# Mutating a nanobody against a Pseudomonadota acetyltransferase

Our target is an acetyltransferase from Pseudomonadota, or possibly one domain of it: MKSLLLLGGGGHCHACIDVIEAEAMYRIAGIIQPPADGMESILGYQILGSDEDLPSLLTQIPLALITVGQIKSPETRKRLFSIIKKNGGQLPVVKSPDAYCSRHATLGEGTILMHGSLINANACIGENCIINSHALIEHDARVAAHCHVSTGARINGGVSISEGCFIGSGAVIREGVEIGSGAIIGAGQIVMRDVPSGQIVRHRYD

Our starting nanobody, numbered sequentially rather than by an antibody scheme, is: QVQLQESGGGLVQAGGSLRLSCAASGSSIKDLNVGWYRQAPGKQREFVAISLVDIEVTAGSVKGRFTISRDNAKNTVYLQMNSLEPEDTAVYYCNVNKDKENYWGQGTQVTVSA

Computed backbone of the complex, before any changes:
Amino acid sequence: MKSLLLLGGGGHCHACIDVIEAEAMYRIAGIIQPPADGMESILGYQILGSDEDLPSLLTQIPLALITVGQIKSPETRKRLFSIIKKNGGQLPVVKSPDAYCSRHATLGEGTILMHGSLINANACIGENCIINSHALIEHDARVAAHCHVSTGARINGGVSISEGCFIGSGAVIREGVEIGSGAIIGAGQIVMRDVPSGQIVRHRYD
Amino acid sequence: QVQLQESGGGLVQAGGSLRLSCAASGSSIKDLNVGWYRQAPGKQREFVAISLVDIEVTAGSVKGRFTISRDNAKNTVYLQMNSLEPEDTAVYYCNVNKDKENYWGQGTQVTVSA
Repeated sequence: MKSLLLLGGGGHCHACIDVIEAEAMYRIAGIIQPPADGMESILGYQILGSDEDLPSLLTQIPLALITVGQIKSPETRKRLFSIIKKNGGQLPVVKSPDAYCSRHATLGEGTILMHGSLINANACIGENCIINSHALIEHDARVAAHCHVSTGARINGGVSISEGCFIGSGAVIREGVEIGSGAIIGAGQIVMRDVPSGQIVRHRYD
Repeated sequence: QVQLQESGGGLVQAGGSLRLSCAASGSSIKDLNVGWYRQAPGKQREFVAISLVDIEVTAGSVKGRFTISRDNAKNTVYLQMNSLEPEDTAVYYCNVNKDKENYWGQGTQVTVSA
């Protein structure tokens, strides 16, 4: 069983740990994050250092998963991905045993499929994505690198999501819609037409 | 409940060697991750090395100089410290995580003189 280094120790890391333990393909070596008062372990796993220690640690533990979450910006996850690759590290795909991934779909390096997610035929998911619990990625959809498709989101057939997007919990993206890079789709939104790069789509309660 | 006792610290000249021991009781360490951390005066505690059941990992600052090993029959983990430098002066702590609880020893002082 190969050892896996986790980058980031917040709440998303807790959820990732549960998926990794359920998949049972990797032994968690430890967690990388900045020092914090009173935090010496996370769910029984030790902190092995911070980002500065990655070059040395990756020579000893070449497999890593980014366990930092993503809501407003992909930049932290993108930076960590670059550091891992620059230092010769590899990011396996991690899949919950409760996720369904069609054998006709493709998944990029470092992407995680959380519990109950479904990736349908001919879907293409890029690198370093979070496909969160109960998210649905329908046939022929494309999700580019560094995206977070959040809990229960429905990405309908043929949808195209560009790099660095956040698709909020329970959002529904109509078949064939194109979402521009860096867009943020709020929870529960129903998106019926293309979204420009960088746009934030949310409820108008203010 | 795990109890940890460090030993082997002391005063040593730069370039010298020391071997620290961490004896565990109350639980077998056979299937546990056992680590070494250190804290110098005025600094935060930092990772030194960890024995993960089947693999040993060391911090970059001590790579090539420090080696962690374990003896499951004696329920003990060792830290061999070679080519010691004054910057290695610190209190060294043994640590284990078991059942989501974090156990630490009392620490052993290592002082490296120029």

Every structure and every change in binding we discuss is predicted, and none is measured.

## V57->H + N97->D + N102->L

Modelling V57->H + N97->D + N102->L suggests far poorer binding to the target. In the starting binder, V57 in CDR2 rests against target Q60 and I61. In CDR3, N97 hydrogen-bonds to target S41 and lies against G44 and Q46, while binder N102 grazes target E40. The candidate has no reliable placement, so we can only suspect that a polar ring at 57 or a charge at 97 fits badly.

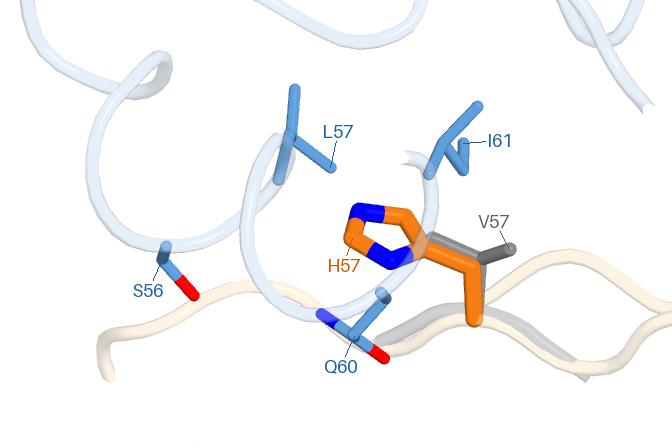
V57->H, laid onto the earlier pose, with the old side chain gray, the new one orange, and target S56, L57, Q60 and I61 blue. These views use one predicted model apiece and draw its polar contacts as dashes; a bond that most other predictions lack is treated as absent in the text.

## D54->E + V57->H + T58->I

For predicted binding, D54->E + V57->H + T58->I is strongly detrimental. Binder D54 starts with a salt bridge to target R27, and binder T58 with a backbone hydrogen bond to target Q60. Glutamate keeps the charge but lengthens its reach, and histidine again replaces a compact hydrophobe. Without a trustworthy pose, we cannot divide the blame.

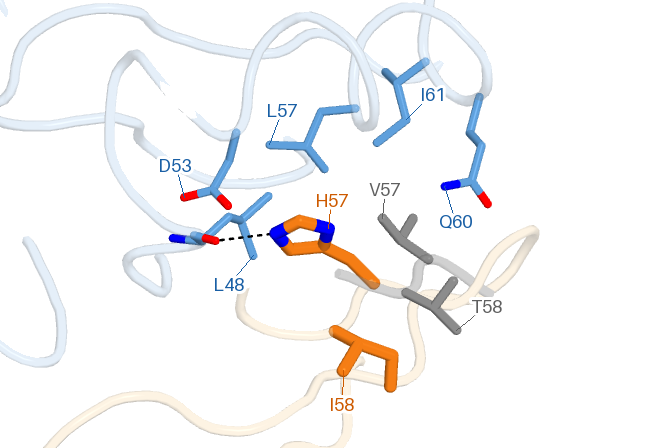
V57->H and T58->I beside target L48, L57, Q60 and I61.

## V53->L + D54->T + I55->Y

The binder bearing V53->L + D54->T + I55->Y is predicted to stick far worse than the running best. Originally, binder V53 brushes target R27, and binder I55 brushes target S3 and Q60. Both grow, while position 54 loses the charge behind its salt bridge. Either change could hurt, but no dependable structure emerges.

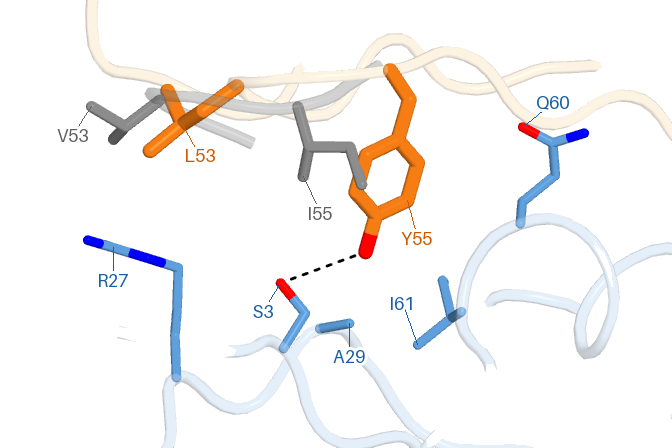
I55->Y and V53->L near target S3, R27 and Q60.

## I50->V + L52->F + A59->H

We expect I50->V + L52->F + A59->H to make a looser binder than the running best. Binder I50 sits against target Q46 and L48, which the shorter valine hardly reaches. Phenylalanine at 52 keeps leucine's contact with target A29. Alanine at 59 only skims target S56, whereas histidine packs and hydrogen-bonds with target D53. Elsewhere, binder G60 loses its backbone bond to target S56, and binder N97 leaves target G44. The losses apparently outweigh the gain.

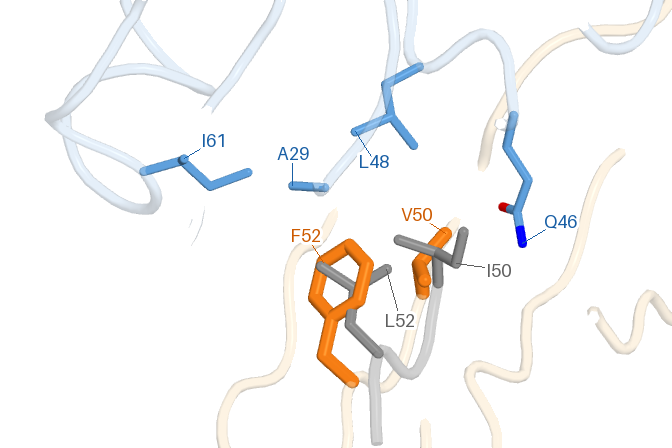
I50->V and L52->F with target A29, Q46 and L48.

## L52->A + I55->W + N102->Y

The prediction for L52->A + I55->W + N102->Y is much poorer binding. Alanine removes most of the side chain that meets target A29, and large rings arrive at two binder positions that previously made only glancing contact. A cavity or crowding is plausible, though the new pose is too uncertain to say.

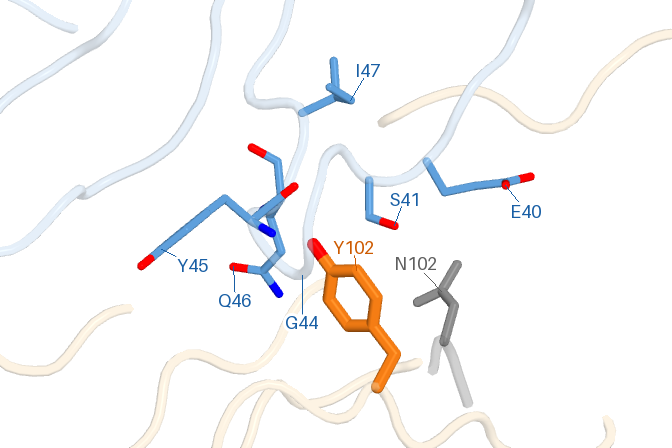
N102->Y near target E40, S41 and Q46.

## I55->V

For modelled binding, I55->V alone is detrimental. Isoleucine lightly touches target S3 and Q60, while valine, one carbon smaller, reaches only Q60. This suggests that even a marginal CDR2 contact contributes.

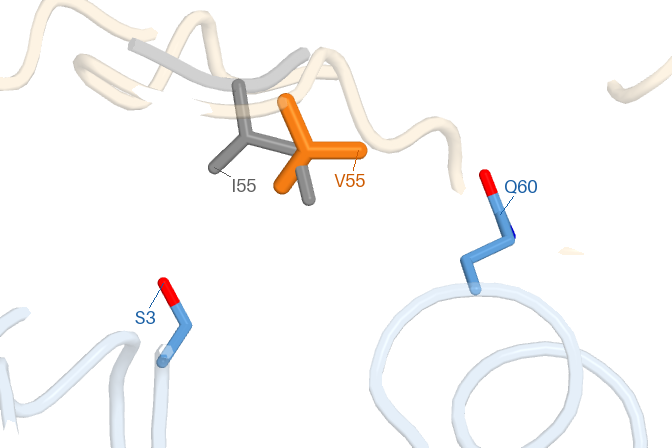
I55->V with target S3 and Q60.

## L52->Y + V53->D + N102->Y

With L52->Y + V53->D + N102->Y, the binder is expected to hold on far less well than the running best. An aspartate replacing V53, next to target R27, might look attractive. However, it comes with tyrosines where smaller residues meet target A29 and E40, and no convincing complex forms to show whether the charges pair.

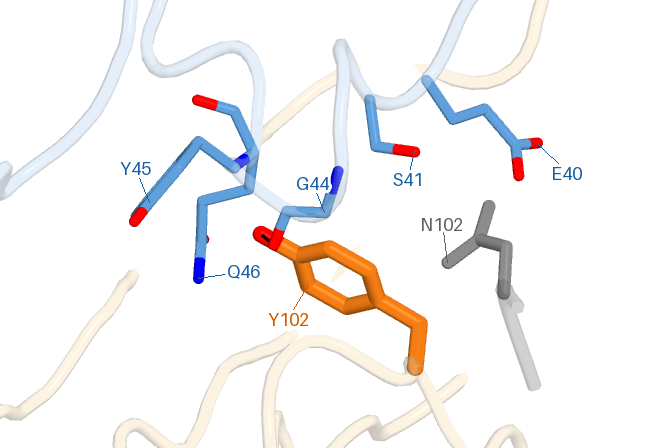
N102->Y alongside target E40, G44 and Q46.

## L52->F + V53->M + N97->D

L52->F + V53->M + N97->D gives what is predicted to be a much looser binder. The side chains facing target A29 and R27 grow, and the binder's placement becomes uncertain. Aspartate at 97 appears in a second large loss. Unlike asparagine, its side chain cannot donate a hydrogen bond, and its charge may be costly against target G44 and Q46.

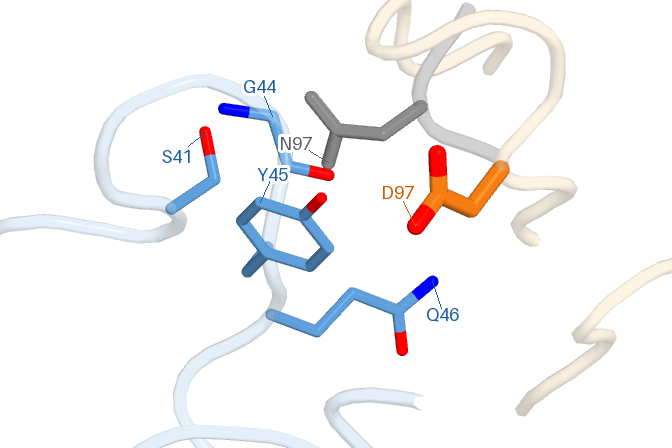
N97->D with target S41, G44 and Q46.

## V57->T + N95->Y + V96->F

Modelling V57->T + N95->Y + V96->F points to far weaker binding. Threonine keeps valine's shape but brings a hydroxyl to the packing against target Q60 and I61. In CDR3, bulky rings replace N95, which hydrogen-bonds to target Q46, and V96, which just reaches it. We have no reliable new contacts to separate these effects.

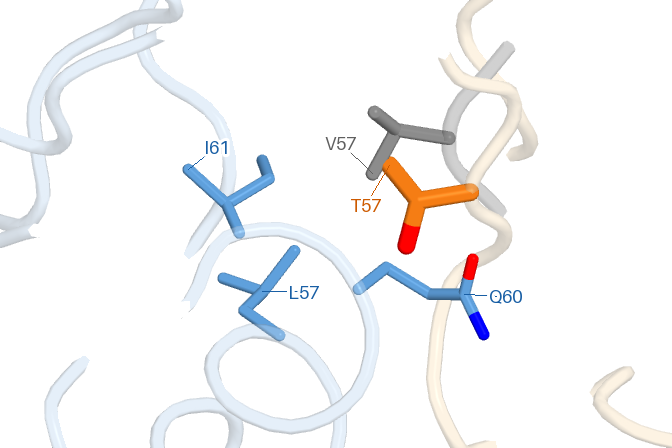
V57->T beside target L57, Q60 and I61.

## T58->V

For predicted binding, T58->V is beneficial. The hydrogen bond to target Q60 uses the binder's backbone, so it survives the exchange of a hydroxyl for a methyl. Binder G60 actually loses its bond to target S56, so the contacts do not explain the gain. We carry V58 forward in a new running best.

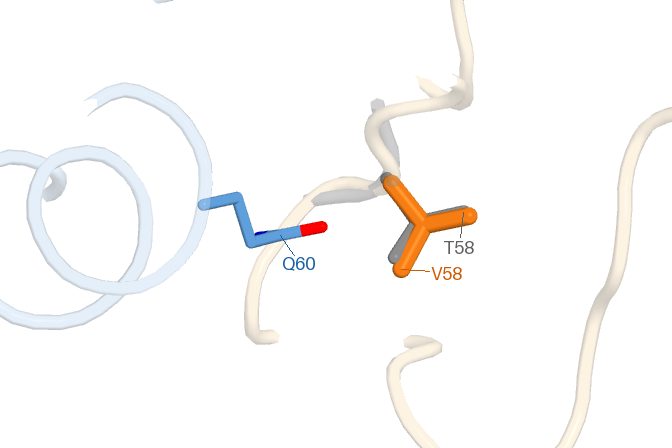
T58->V next to target Q60.

## D31->Y + L52->N + D54->S

The binder bearing D31->Y + L52->N + D54->S is computed to stick far worse than the running best. D31 in CDR1 has no steady partner, and tyrosine merely grazes target R27. Position 52 shifts from target A29 to R27. Binder D54, which in the running best hydrogen-bonds to target S3, becomes a serine bonded to the backbone of target M1. Removing two negative charges near an arginine may be the cost.

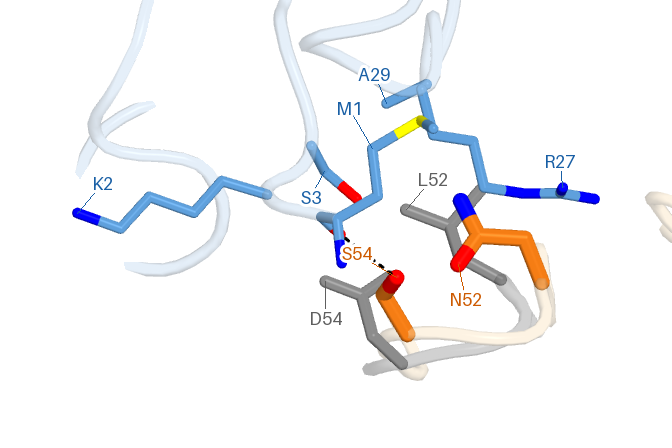
L52->N and D54->S with target M1, S3, R27 and A29.

## I50->S + I55->K + E56->D

I50->S + I55->K + E56->D is expected to loosen binding relative to the running best. Serine trades packing against target Q46 and L48 for a hydrogen bond to Q46. Lysine replaces light contacts with a bond to the backbone of target Q60, which position 56 still only skims. Binder Y37 also loses its packing against target Q46. The new hydrogen bonds seem not to repay the lost packing.

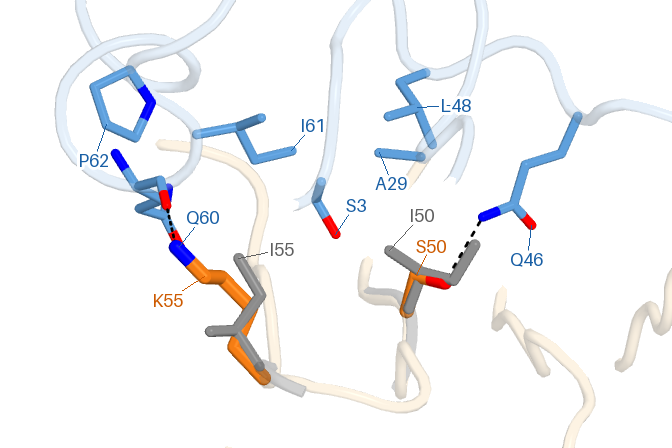
I50->S and I55->K near target Q46, L48 and Q60.

## L52->N + E56->S + N95->T

Modelling L52->N + E56->S + N95->T suggests better binding, and all three mutations go forward. Asparagine at 52 leaves target A29 to hydrogen-bond with S3 and lean against R27. Binder S56 still grazes target Q60, and binder T95 preserves the bond to target Q46.

Other residues adjust too. Binder D54 exchanges its bond to target S3 for packing against M1, binder I55 settles against target S3, and binder N102 gains a bond to target Q46. Notice that L52->N also appeared in a large loss, so the accompanying mutations evidently matter.

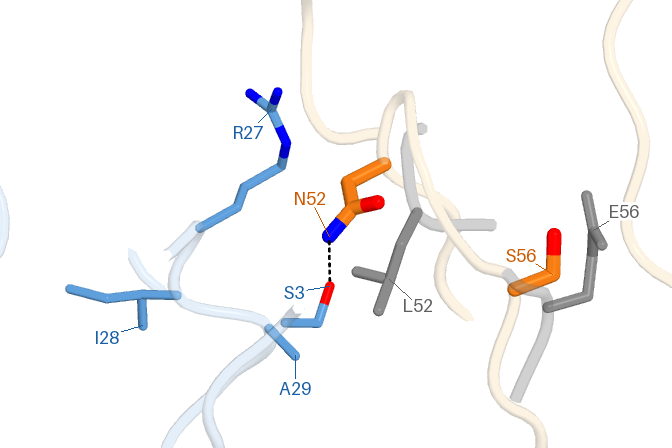
L52->N and E56->S with target S3, R27 and A29.

## V53->P + V58->Y + N97->V

For computed binding, V53->P + V58->Y + N97->V is beneficial, and this candidate becomes the running best. Proline keeps the contact with target R27 and may stiffen CDR2, while tyrosine keeps the backbone bond to target Q60. Valine at 97 gives up a hydrogen bond to the backbone of target G44 but fits against both G44 and Q46. Binder N52 loses its bond to target S3. Shape may matter more than those bonds, although no mutation is isolated.

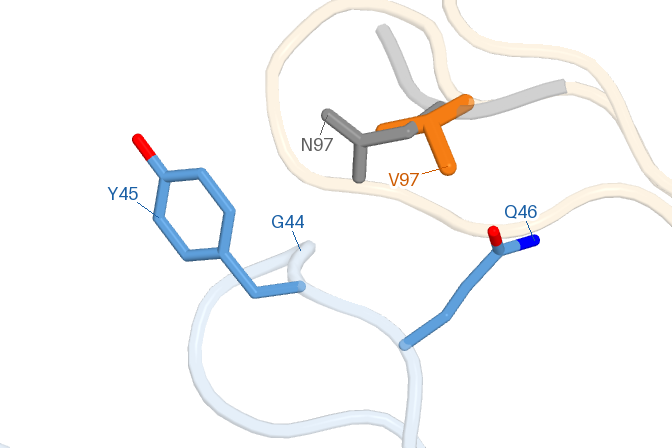
N97->V beside target G44, Y45 and Q46.

## D54->V + K100->M + N102->Y

The binder bearing D54->V + K100->M + N102->Y is predicted to stick far worse than the running best. Beforehand, binder D54 lies against target M1 and forms a salt bridge with R27, binder K100 rests on target L43, and binder N102 hydrogen-bonds to target S41 and Q46. Valine cannot pair with arginine, and tyrosine probably cannot mimic the small amide, but we have no credible pose to check.

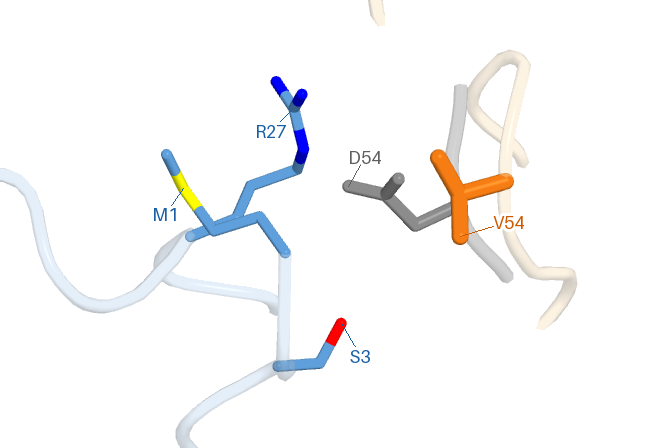
D54->V, laid onto the earlier pose, with target M1, S3 and R27.

## L52->N + V53->P + E56->S + T58->Y + N95->T + N97->V

Our overall best carries these six mutations and is predicted to bind far better than the start, with a confidently modelled interface: QVQLQESGGGLVQAGGSLRLSCAASGSSIKDLNVGWYRQAPGKQREFVAISNPDISVYAGSVKGRFTISRDNAKNTVYLQMNSLEPEDTAVYYCTVVKDKENYWGQGTQVTVSA

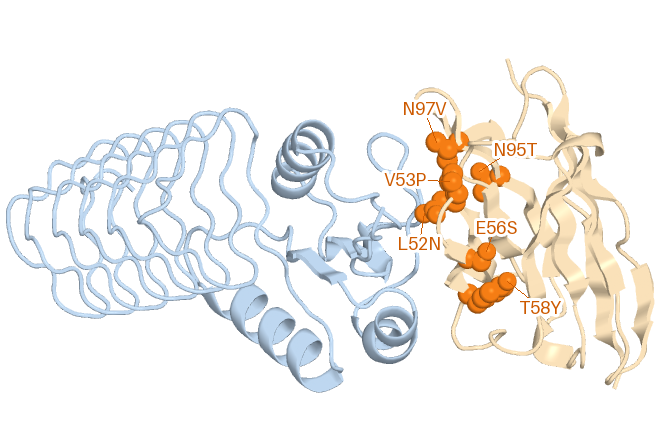
The whole complex, with the target pale blue, the binder pale orange and the mutated side chains as orange spheres.

So what does this target want? The predictions favor hydrophobic packing from binder F47 and I50 against target L48, and from binder V57 against target Q60 and I61. The framework adds hydrogen bonds from Y37, Q44 and K63 to target I47, P35 and T59, respectively.

Around target R27, they favor an aspartate at binder position 54, beside compact N52 and P53. Position 58 bonds through its backbone and accommodates valine or tyrosine. In CDR3, they favor uncharged V97 against target G44 and Q46, the long K100 side chain against target L43, and the N102 amide bonding to target S41 and Q46.

They disfavor shortening binder I50 or I55, making V57 polar, replacing D54 or N102, putting aspartate at 97, and placing aromatic rings at 52 or 55. Among these warnings, only I55->V is tested alone, so the rest remain inferences from combined mutations.